# Mutating a nanobody against a WbqC family protein

The target was a bacterial WbqC family protein: MKLAIMQPYLFPYLGYFQLMHAVDSFVVYDDVNFIKGGWINRNNILCNGNRQLITLPLLAASPNKLINQIEISSQHKILQSIQQNYRKAPHFESIYPLLESILRYESRNLADFLDFQLRSICAQLDLRPKWHTSSALGKNCELRGQDKVLAICEQLGATEYINLPGGKVLYGPQAFASHGLKLSFIEPRAVSYQQFGNGFLPNLSIIDVMMFNDKEQCAKLLQEYDLG

The starting nanobody, numbered sequentially along its chain, was: QVQLQESGGGLVQAGGSLRLSCAASGNIYDDTPFGWYRQAPGKEREFVAGISVKNTRYADSVKGRFTISRDNAKNTVYLQMNSLKPEDTAVYYCAAADRFGDKLYWGQGTQVTVSS

Modelled complex:
């Protein structure tokens, strides 16, 4: 059984979903500390050939709180920004209602909202991993880093742990092998698709991918990676 | 969009100590993972130490002798190397994960030479 464990991100980029394509089971890592300035509550969308940061506002966010201990503020302009920036995109009429339903989800808990968002987008992308929530697992909650990942893998009966390339600094294959685990990293390929202009701006939110690509095109993009 | 500059290398006798620094600039965040790697002549680049927010990892060959740390206010990562051995002779590289974790950025390297 192939497993990935990731912090929940706001409308993550294509590589995040390529990771979910590569695994059988996915763990939403809701019981780790919030990190200011990361991707948990922020991402970039297209604006006139440039990046525009969208932010989900939070109440009293702190690096001393776990992601599942943070509340969402009641006010944001994300839907307005999506409408303004993508109204002329070829798949706006089919994708905007999905994004509206996600952003109107009534949980004020950040982790619950992001979990719902990830599941909703995966359903649109025809991705169906077996879902788990880290905080609902019966592991030692004091574990951190690689040891916490190894404990989750053991509890779930994983045989392979798959991460993004940045995880190479965090996780060592010998430690995983000593626990009967293969450690692998996806290597996303460079991709491009038609956006509004003659150029292409890569590494935007999955929102951009879905606005410019139908389900069949998205399925092809989800496969554009290697395992190493 | 991430630039890394190593410093602190040099020549040292076996049993000695050195402290390497990696100054980072560009799109660096509090959760950016950093690592130290090394490459001896004729060998492949190998992992030495890694750090995320509070969690560290070390290669077995350096555990107990090397300590990685970071100062987010200065965007600087350190490698304290104690009890150096001739086998530690290598070019030491700083690495940082990119904004999405899709690749590693690398510094230019700093030479560490441990004489017997």
């Amino acid at each position: 059984m192939k497993l990935a464990i990731m912090q929940p991100y706001l409308f993550p980029y294509l590589g995040y979903f390529q990771l979910m394509h590569a695994v059988d089971s996915f763990v939403v890592y809701d019981d780790v500390n919030f990190i200011k300035g990361g991707w948990i509550n922020r991402n970039n969308i297209l604006c006139n050939g440039n990046r525009q940061l969208i932010t989900l506002p939070l109440l009293a966010a702190s690096p001393n709180k776990l992601i599942n201990q943070i509340e969402i503020s009641s006010q944001h302009k994300i839907l307005q920004s999506i409408q303004q920036n993508y109204r002329k995109a070829p798949h706006f009429e089919s994708i905007y209602p999905l994004l509206e339903s996600i952003l109107r989800y009534e949980s004020r808990n950040l982790a619950d909202f992001l979990d719902f968002q990830l599941r909703s987008i995966c359903a649109q992308l025809d991705l169906r991993p077996k879902w788990h929530t880290s905080s609902a697992l019966g592991k030692n909650c004091e574990l951190r880093g690689q040891d916490k990942v190894l404990a989750i893998c053991e509890q779930l009966g994983a045989t392979e742990y798959i991460n993004l390339p940045g995880g190479k600094v965090l996780y060592g294959p010998q430690a995983f092998a000593s626990h009967g685990l293969k450690l692998s990293f996806i290597e996303p390929r460079a991709v491009s698709y038609q956006q509004f202009g003659n150029g292409f701006l890569p590494n935007l939110s999955i929102i951009d991918v879905m606005m410019f690509n139908d389900k069949e095109q998205c399925a092809k993009l989800l496969q554009e990676y290697d395992l190493g | 969009q991430v630039q890394l500059q190593e410093s602190g290398g040099g020549l040292v006798q076996a049993g000695g100590s050195l402290r390497l620094s990696c100054a980072a600039s560009g799109n660096i965040y509090d959760d950016t993972p950093f690592g130290w790697y090394r490459q001896a002549p004729g060998k492949e680049r190998e992992f030495v130490a890694g750090i995320s927010v509070k969690n560290t990892r070390y290669a077995d060959s350096v555990k107990g002798r090397f300590t990685i740390s970071r100062d987010n206010a200065k965007n600087t990562v350190y490698l304290q190397m104690n009890s150096l051995k001739p086998e530690d002779t290598a070019v030491y590289y700083c690495a940082a994960a990119d904004r999405f974790g899709d690749k590693l950025y690398w510094g230019q390297g700093t030479q560490v030479t441990v004489s017997s």

All complexes described here were modeled, so both structures and binding outcomes are predictions rather than measurements.

## Mutant 1

Arg99 to Ser and Phe100 to Tyr, both in the binder's CDR3, were together expected to enhance affinity greatly. Ser99 lay against target Trp39, as arginine had, and added a backbone hydrogen bond to it. Tyr100 kept phenylalanine's packing on target Tyr13, Trp39 and Asn203 and its backbone bond to Tyr13. It also gained hydrogen bonds to target Asn43 and the Asn203 backbone, while binder Asp102 left Tyr13.

Tyrosine's hydroxyl plausibly suited the polar groups around the ring, although either mutation could have supplied the gain. This mutant became the template, the best design so far and the basis for further mutation.

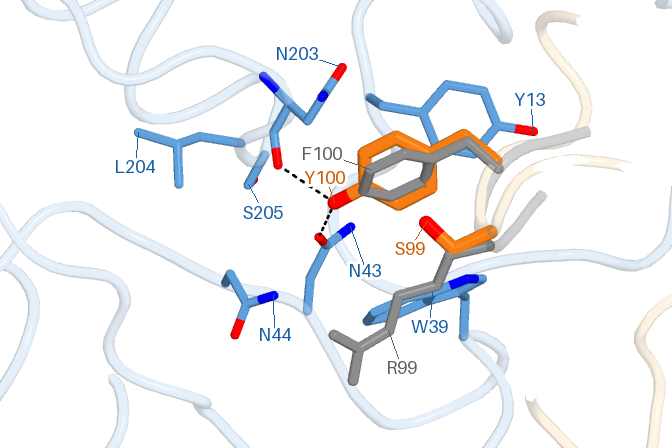
Arg99 to Ser and Phe100 to Tyr near target Tyr13, Trp39, Asn43 and Asn203, with old side chains gray, new ones orange and target residues blue. In every panel, a dashed line is a polar contact in that particular model; the text goes by what most predictions agree on, which may be fewer bonds.

## Mutant 2

Arg57 to Lys in CDR2, with Tyr100 to Gln, was predicted to be very harmful. No reliable pose emerged, leaving only the old contacts as clues. Arg57 had hydrogen bonded to the backbone of target Lys168, Leu170 and Tyr171, a span that lysine's single amino group would struggle to cover. Glutamine lacked the ring that had rested on target Tyr13 and Trp39. The template was kept.

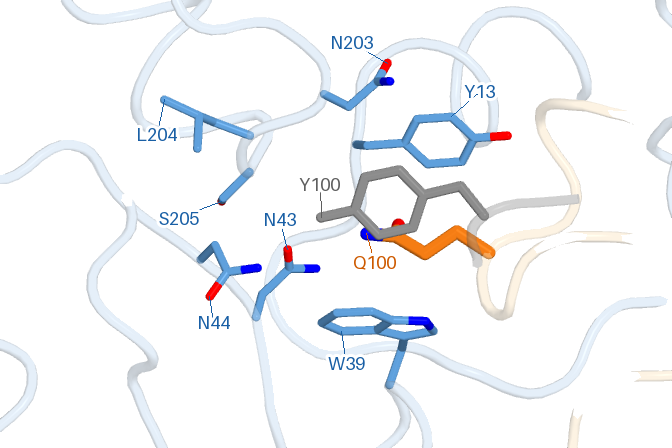
Tyr100 to Gln, with target Tyr13, Trp39, Asn43 and Asn203.

## Mutant 3

A large drop in affinity was expected from Gly35 to Thr in CDR1 with Leu104 to Asp in CDR3. The complex could not be modeled with confidence. Gly35 had grazed target Val169, and Leu104 had leaned on target Lys168. Threonine may have crowded its site, or aspartate may have been a poor substitute for nonpolar packing, despite the lysine's opposite charge. Neither mutation was retained.

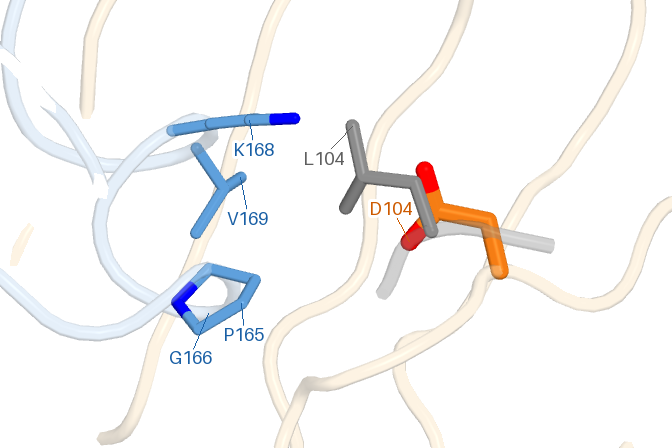
Leu104 to Asp beside target Pro165, Gly166, Lys168 and Val169.

## Mutant 4

Asp102 to Met in CDR3 was predicted to be harmless but no real help. Methionine preserved aspartate's contact with target Pro188 and also reached Tyr13. Exchanging a charge for extra nonpolar contact apparently mattered little here, and the template kept Asp102.

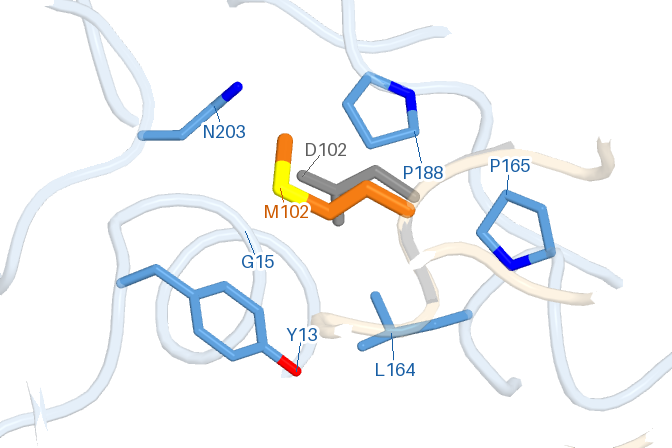
Asp102 to Met near target Tyr13 and Pro188.

## Mutant 5

Pairing Arg57 to Lys with Asp102 to Gly was expected to reduce affinity sharply. The binder's placement was uncertain. Both mutants carrying Lys57 had now fared badly, consistent with a need for arginine's broad hydrogen bonding to the target backbone. However, glycine also removed the side chain touching target Pro188 and may have loosened CDR3. The template stood.

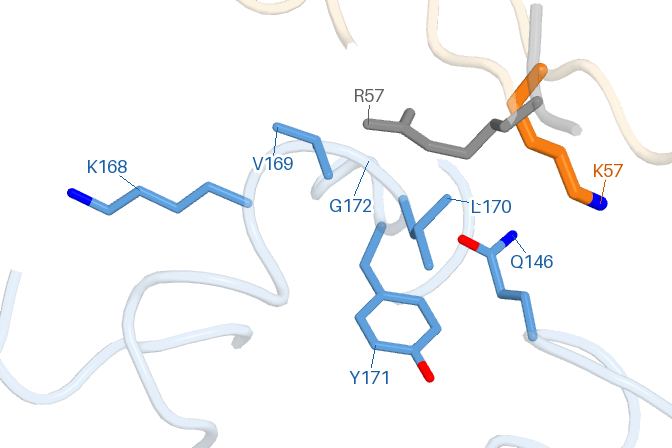
Arg57 to Lys, with target Lys168, Val169, Leu170 and Tyr171.

## Mutant 6

Gly50 to Lys in CDR2 and Gly101 to Leu in CDR3 were jointly predicted to be very harmful. Modeling gave no dependable arrangement. Gly50 had brushed target Val169, while Gly101 had made a main-chain hydrogen bond with the target's Gly166 backbone. Such close approaches may have left too little room for one or both bulky replacements, and both were dropped.

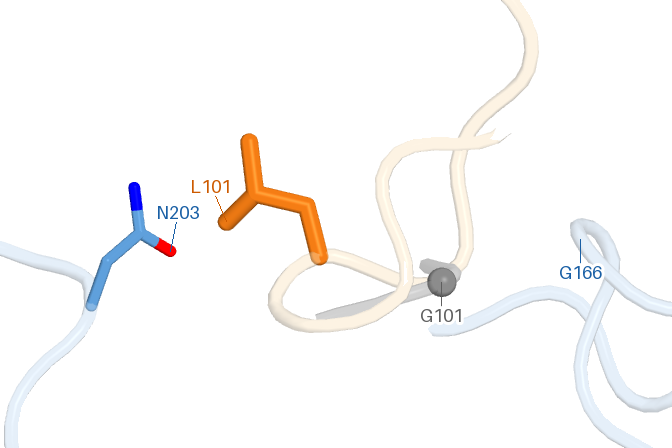
Gly101 to Leu near target Gly166 and Asn203, with the mutant laid onto the earlier design's pose.

## Mutant 7

Affinity was expected to fall steeply with Val53 to Gly in CDR2 and Tyr100 to Leu. No convincing pose was found. Glycine removed the side chain that had met target Ile35. Leucine remained hydrophobic but offered neither tyrosine's flat ring nor a hydroxyl for target Asn43. Either loss could have mattered, and the template was unchanged.

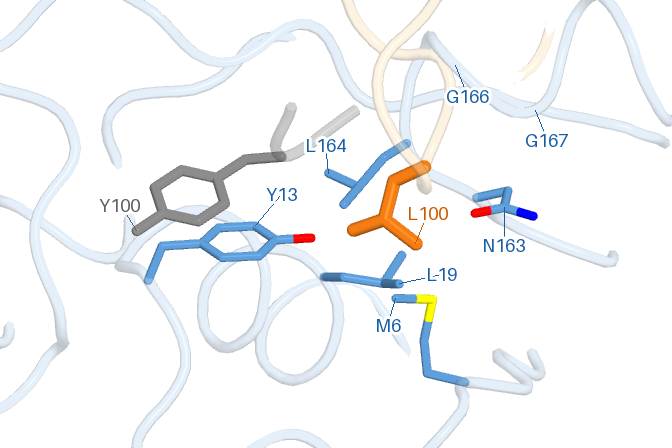
Tyr100 to Leu near target Tyr13, Leu164 and Gly166, with the mutant superimposed on the earlier design's pose.

## Mutant 8

Gly35 to Gln with Tyr100 to Arg was predicted to be strongly harmful. The pose remained unresolved. Like threonine earlier, glutamine added bulk where glycine had skimmed target Val169. Arginine could donate hydrogen bonds, but its charge and flexibility probably fitted tyrosine's site poorly. The mutant was set aside.

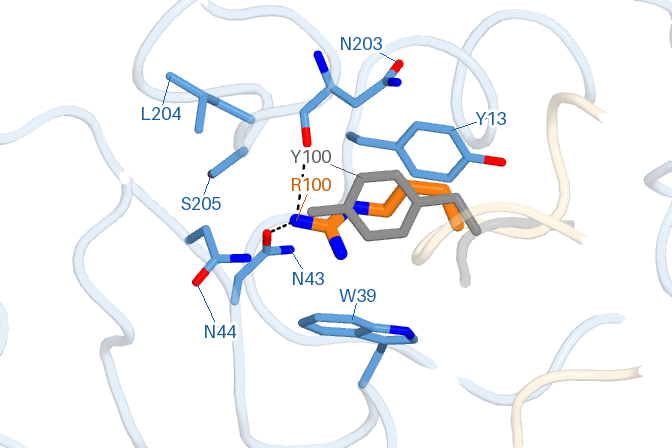
Tyr100 to Arg among target Tyr13, Trp39, Asn43 and Asn203.

## Mutant 9

Tyr29 to Ile, alone in CDR1, was expected to enhance affinity. Both residues packed against target Trp39, so the contacts did not explain the gain. The smaller, branched side chain may simply have fitted the loop better. This mutant became the template.

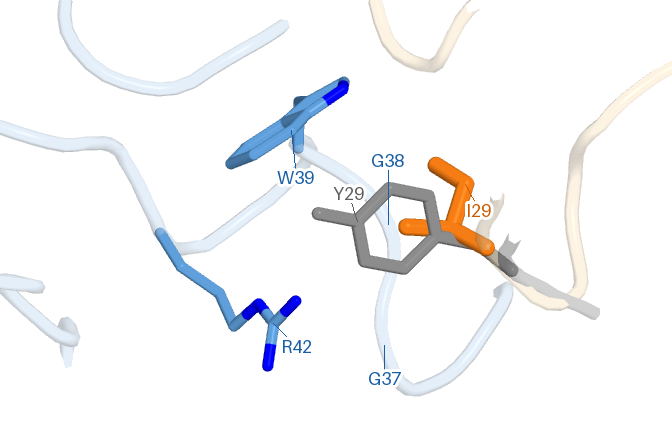
Tyr29 to Ile beside target Gly37, Gly38 and Trp39.

## Mutant 10

The combination of Ile29 to Leu and Tyr100 to Phe was predicted to be very harmful. Leu29 lost isoleucine's contact with target Trp39 and only grazed Gly37. Phe100 preserved the ring packing and the backbone bond to target Tyr13, but lost the hydrogen bonds to Asn43 and the Asn203 backbone.

This mirrored mutant 1 and supported a role for the hydroxyl, though the altered branching at position 29 could also have contributed. Ile29 and Tyr100 stayed.

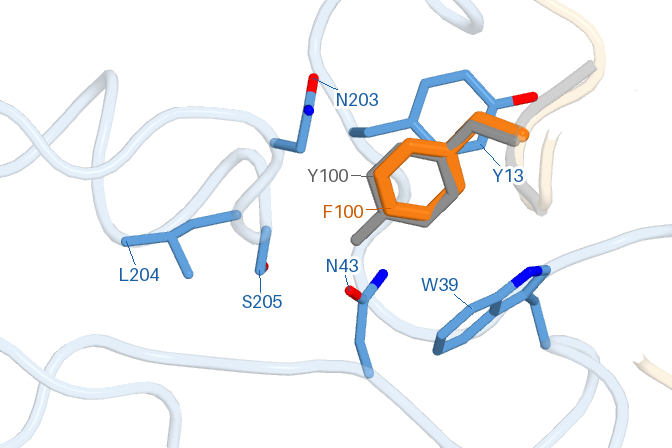
Tyr100 to Phe, with target Tyr13, Trp39, Asn43 and Asn203.

## Mutant 11

Ile51 to Phe in CDR2, together with Leu104 to Glu, was expected to reduce affinity greatly. There was no trustworthy pose to inspect. Ile51 had made no consistent target contact, so any effect there may have been on the binder's own fold. Leu104 had covered target Pro165 and Lys168, a surface that glutamate, like aspartate, may have suited poorly. The template remained.

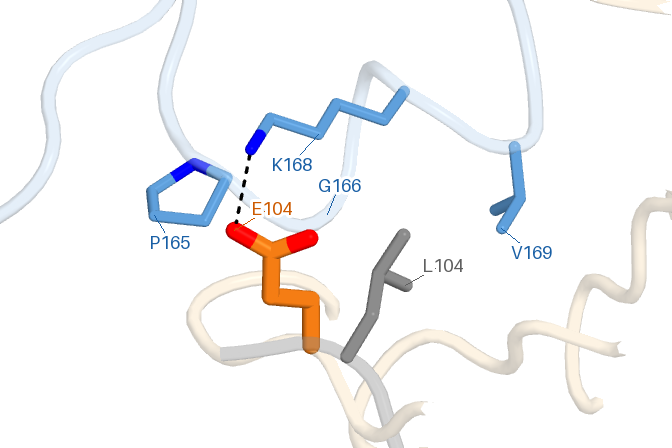
Leu104 to Glu near target Pro165 and Lys168.

## Mutant 12

On its own, Gly50 to Ser was predicted to be very harmful. Where glycine had made only glancing contact, serine packed on target Val169 and hydrogen bonded to its backbone. Binder Ala97 also gained contact with target Gly166, and binder Asp102 with target Tyr13.

However, binder Ile29, Phe47 and Val53 lost their packing on target Trp39, Val169 and Ile35, respectively. Even a small side chain seemed to shift the binder, making a local bond costly overall. Gly50 was kept.

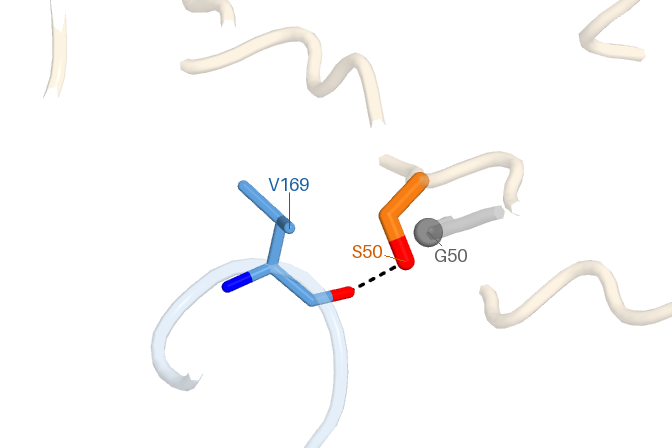
Gly50 to Ser beside target Val169.

## Mutant 13

A severe loss of affinity was expected for Ser52 to Thr in CDR2 with Tyr100 to Ser. No pose could be assigned confidently. Ser52 had lightly touched target Leu170, where an added methyl might have intruded. Ser100 retained a hydroxyl, but was probably too short to reach tyrosine's partners or fill its space. Neither mutation was carried forward.

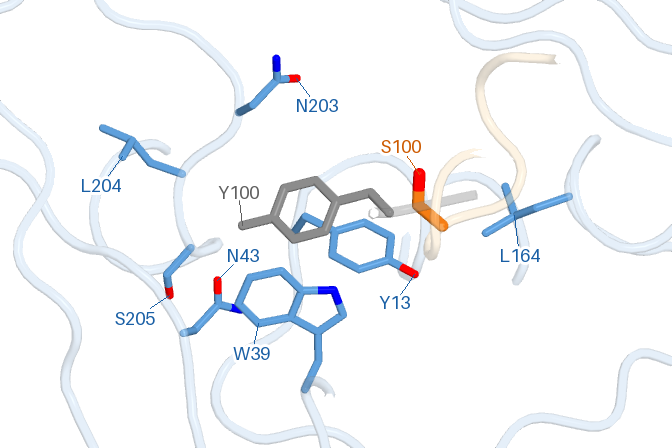
Tyr100 to Ser near target Tyr13, Trp39 and Asn43, with the mutant placed on the earlier design's pose.

## Mutant 14

Phe34 to Met in CDR1 and Gly101 to Thr were together predicted to be helpful. Position 34 only skimmed target Val169, before and after. Thr101 exchanged glycine's backbone bond with target Gly166 for one with Tyr13, and packed on Tyr13 and Asn203. Nearby, binder Ser99 added a hydrogen bond to target Trp39, and binder Tyr100 gained one to the target's Ser205 backbone.

Binder Ile29 moved from target Trp39 to Gly37, while binder Tyr37 and Val53 stopped packing on target Val169 and Ile35, respectively. A better-seated CDR3 may have outweighed these losses, although neither mutation was tested alone. This mutant became the template.

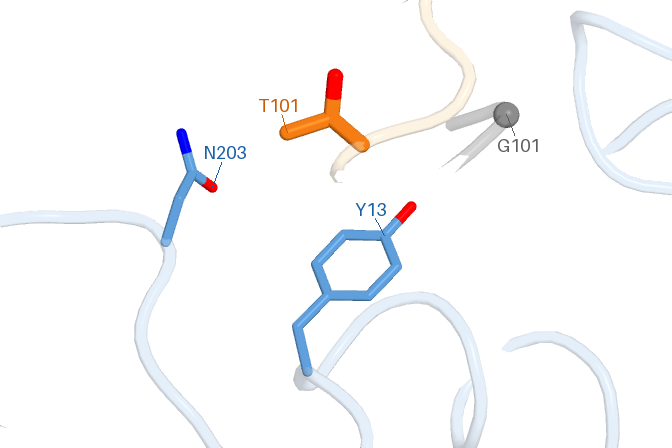
Gly101 to Thr beside target Tyr13 and Asn203, with the old binder laid onto the new pose.

## Mutant 15

Asn55 to Tyr in CDR2 was expected to leave affinity essentially unchanged. Asparagine had brushed target Arg144 and Gly145, whereas tyrosine packed on Gly145 and Leu170 and hydrogen bonded to the Leu170 backbone. Why the added contact brought no benefit was unclear. The template kept Asn55.

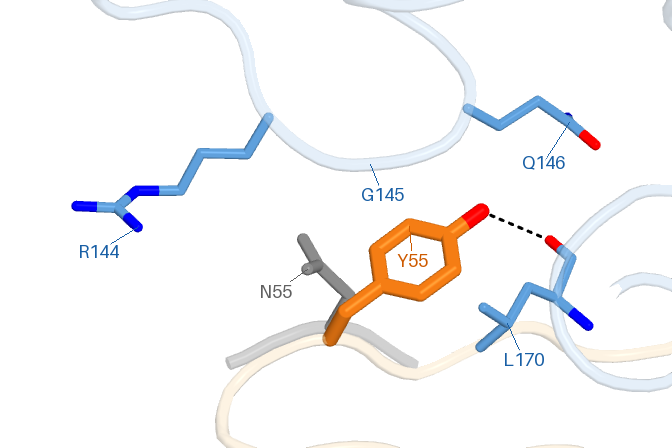
Asn55 to Tyr near target Arg144, Gly145 and Leu170.

## Mutant 16

Ile29 to Asn with Leu104 to Asp was predicted to be highly harmful. The model gave no reliable binding geometry. Ile29 had rested on target Gly37, and Leu104 on target Pro165, Gly166 and Lys168, so both mutations made nonpolar contact points polar. Every acidic replacement of Leu104 had fared badly, though always alongside another mutation. The template was retained.

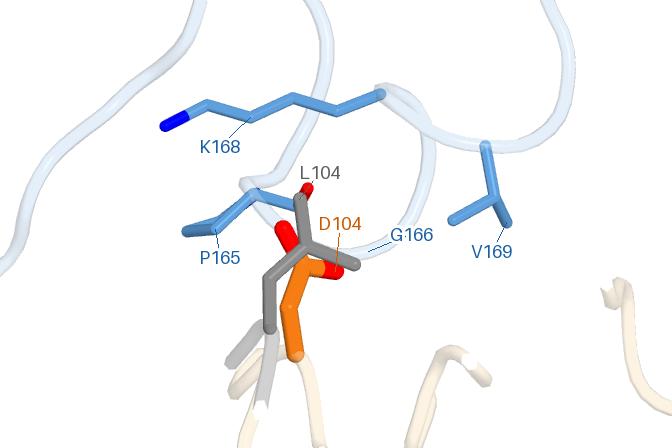
Leu104 to Asp, with target Pro165, Gly166 and Lys168.

## What the predictions favored

Mutant 14 was the best design overall, carrying Ile29, Met34, Ser99, Tyr100 and Thr101. Its interface was modeled confidently, and its predicted affinity was far better than at the start.

Its sequence was: QVQLQESGGGLVQAGGSLRLSCAASGNIIDDTPMGWYRQAPGKEREFVAGISVKNTRYADSVKGRFTISRDNAKNTVYLQMNSLKPEDTAVYYCAAADSYTDKLYWGQGTQVTVSS

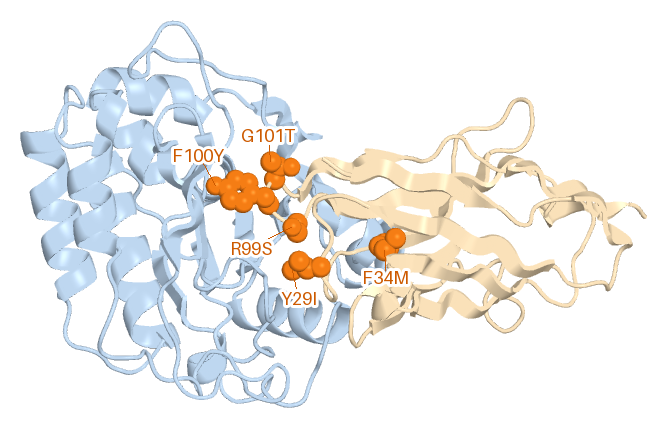
The whole final complex, with the target pale blue, the binder pale orange and side chains that differ from the start as orange spheres.

Around target Tyr13, Trp39, Asn43 and Asn203, the predictions favored binder Tyr100, which combined aromatic packing with hydrogen bonding. It was flanked by small hydroxyl-bearing residues, Ser99 and Thr101. Binder Ile29 supplied a compact, branched hydrophobic side chain at the target's Gly37 loop.

Along the target's helical stretch from Pro165 to Leu170, they favored binder Arg57 bonding to the backbone and nonpolar Leu104 covering Pro165, Gly166 and Lys168. Binder Pro33 and framework Phe47 packed on target Val169, with glycines nearby at binder positions 35 and 50. Binder positions 55 and 102 tolerated the larger residues tried, without gain.

The clearest thing to avoid was a side chain at binder position 50. The predictions also argued against replacing Tyr100 or Arg57, enlarging Gly35, or making position 104 acidic, although those warnings came only from paired mutations.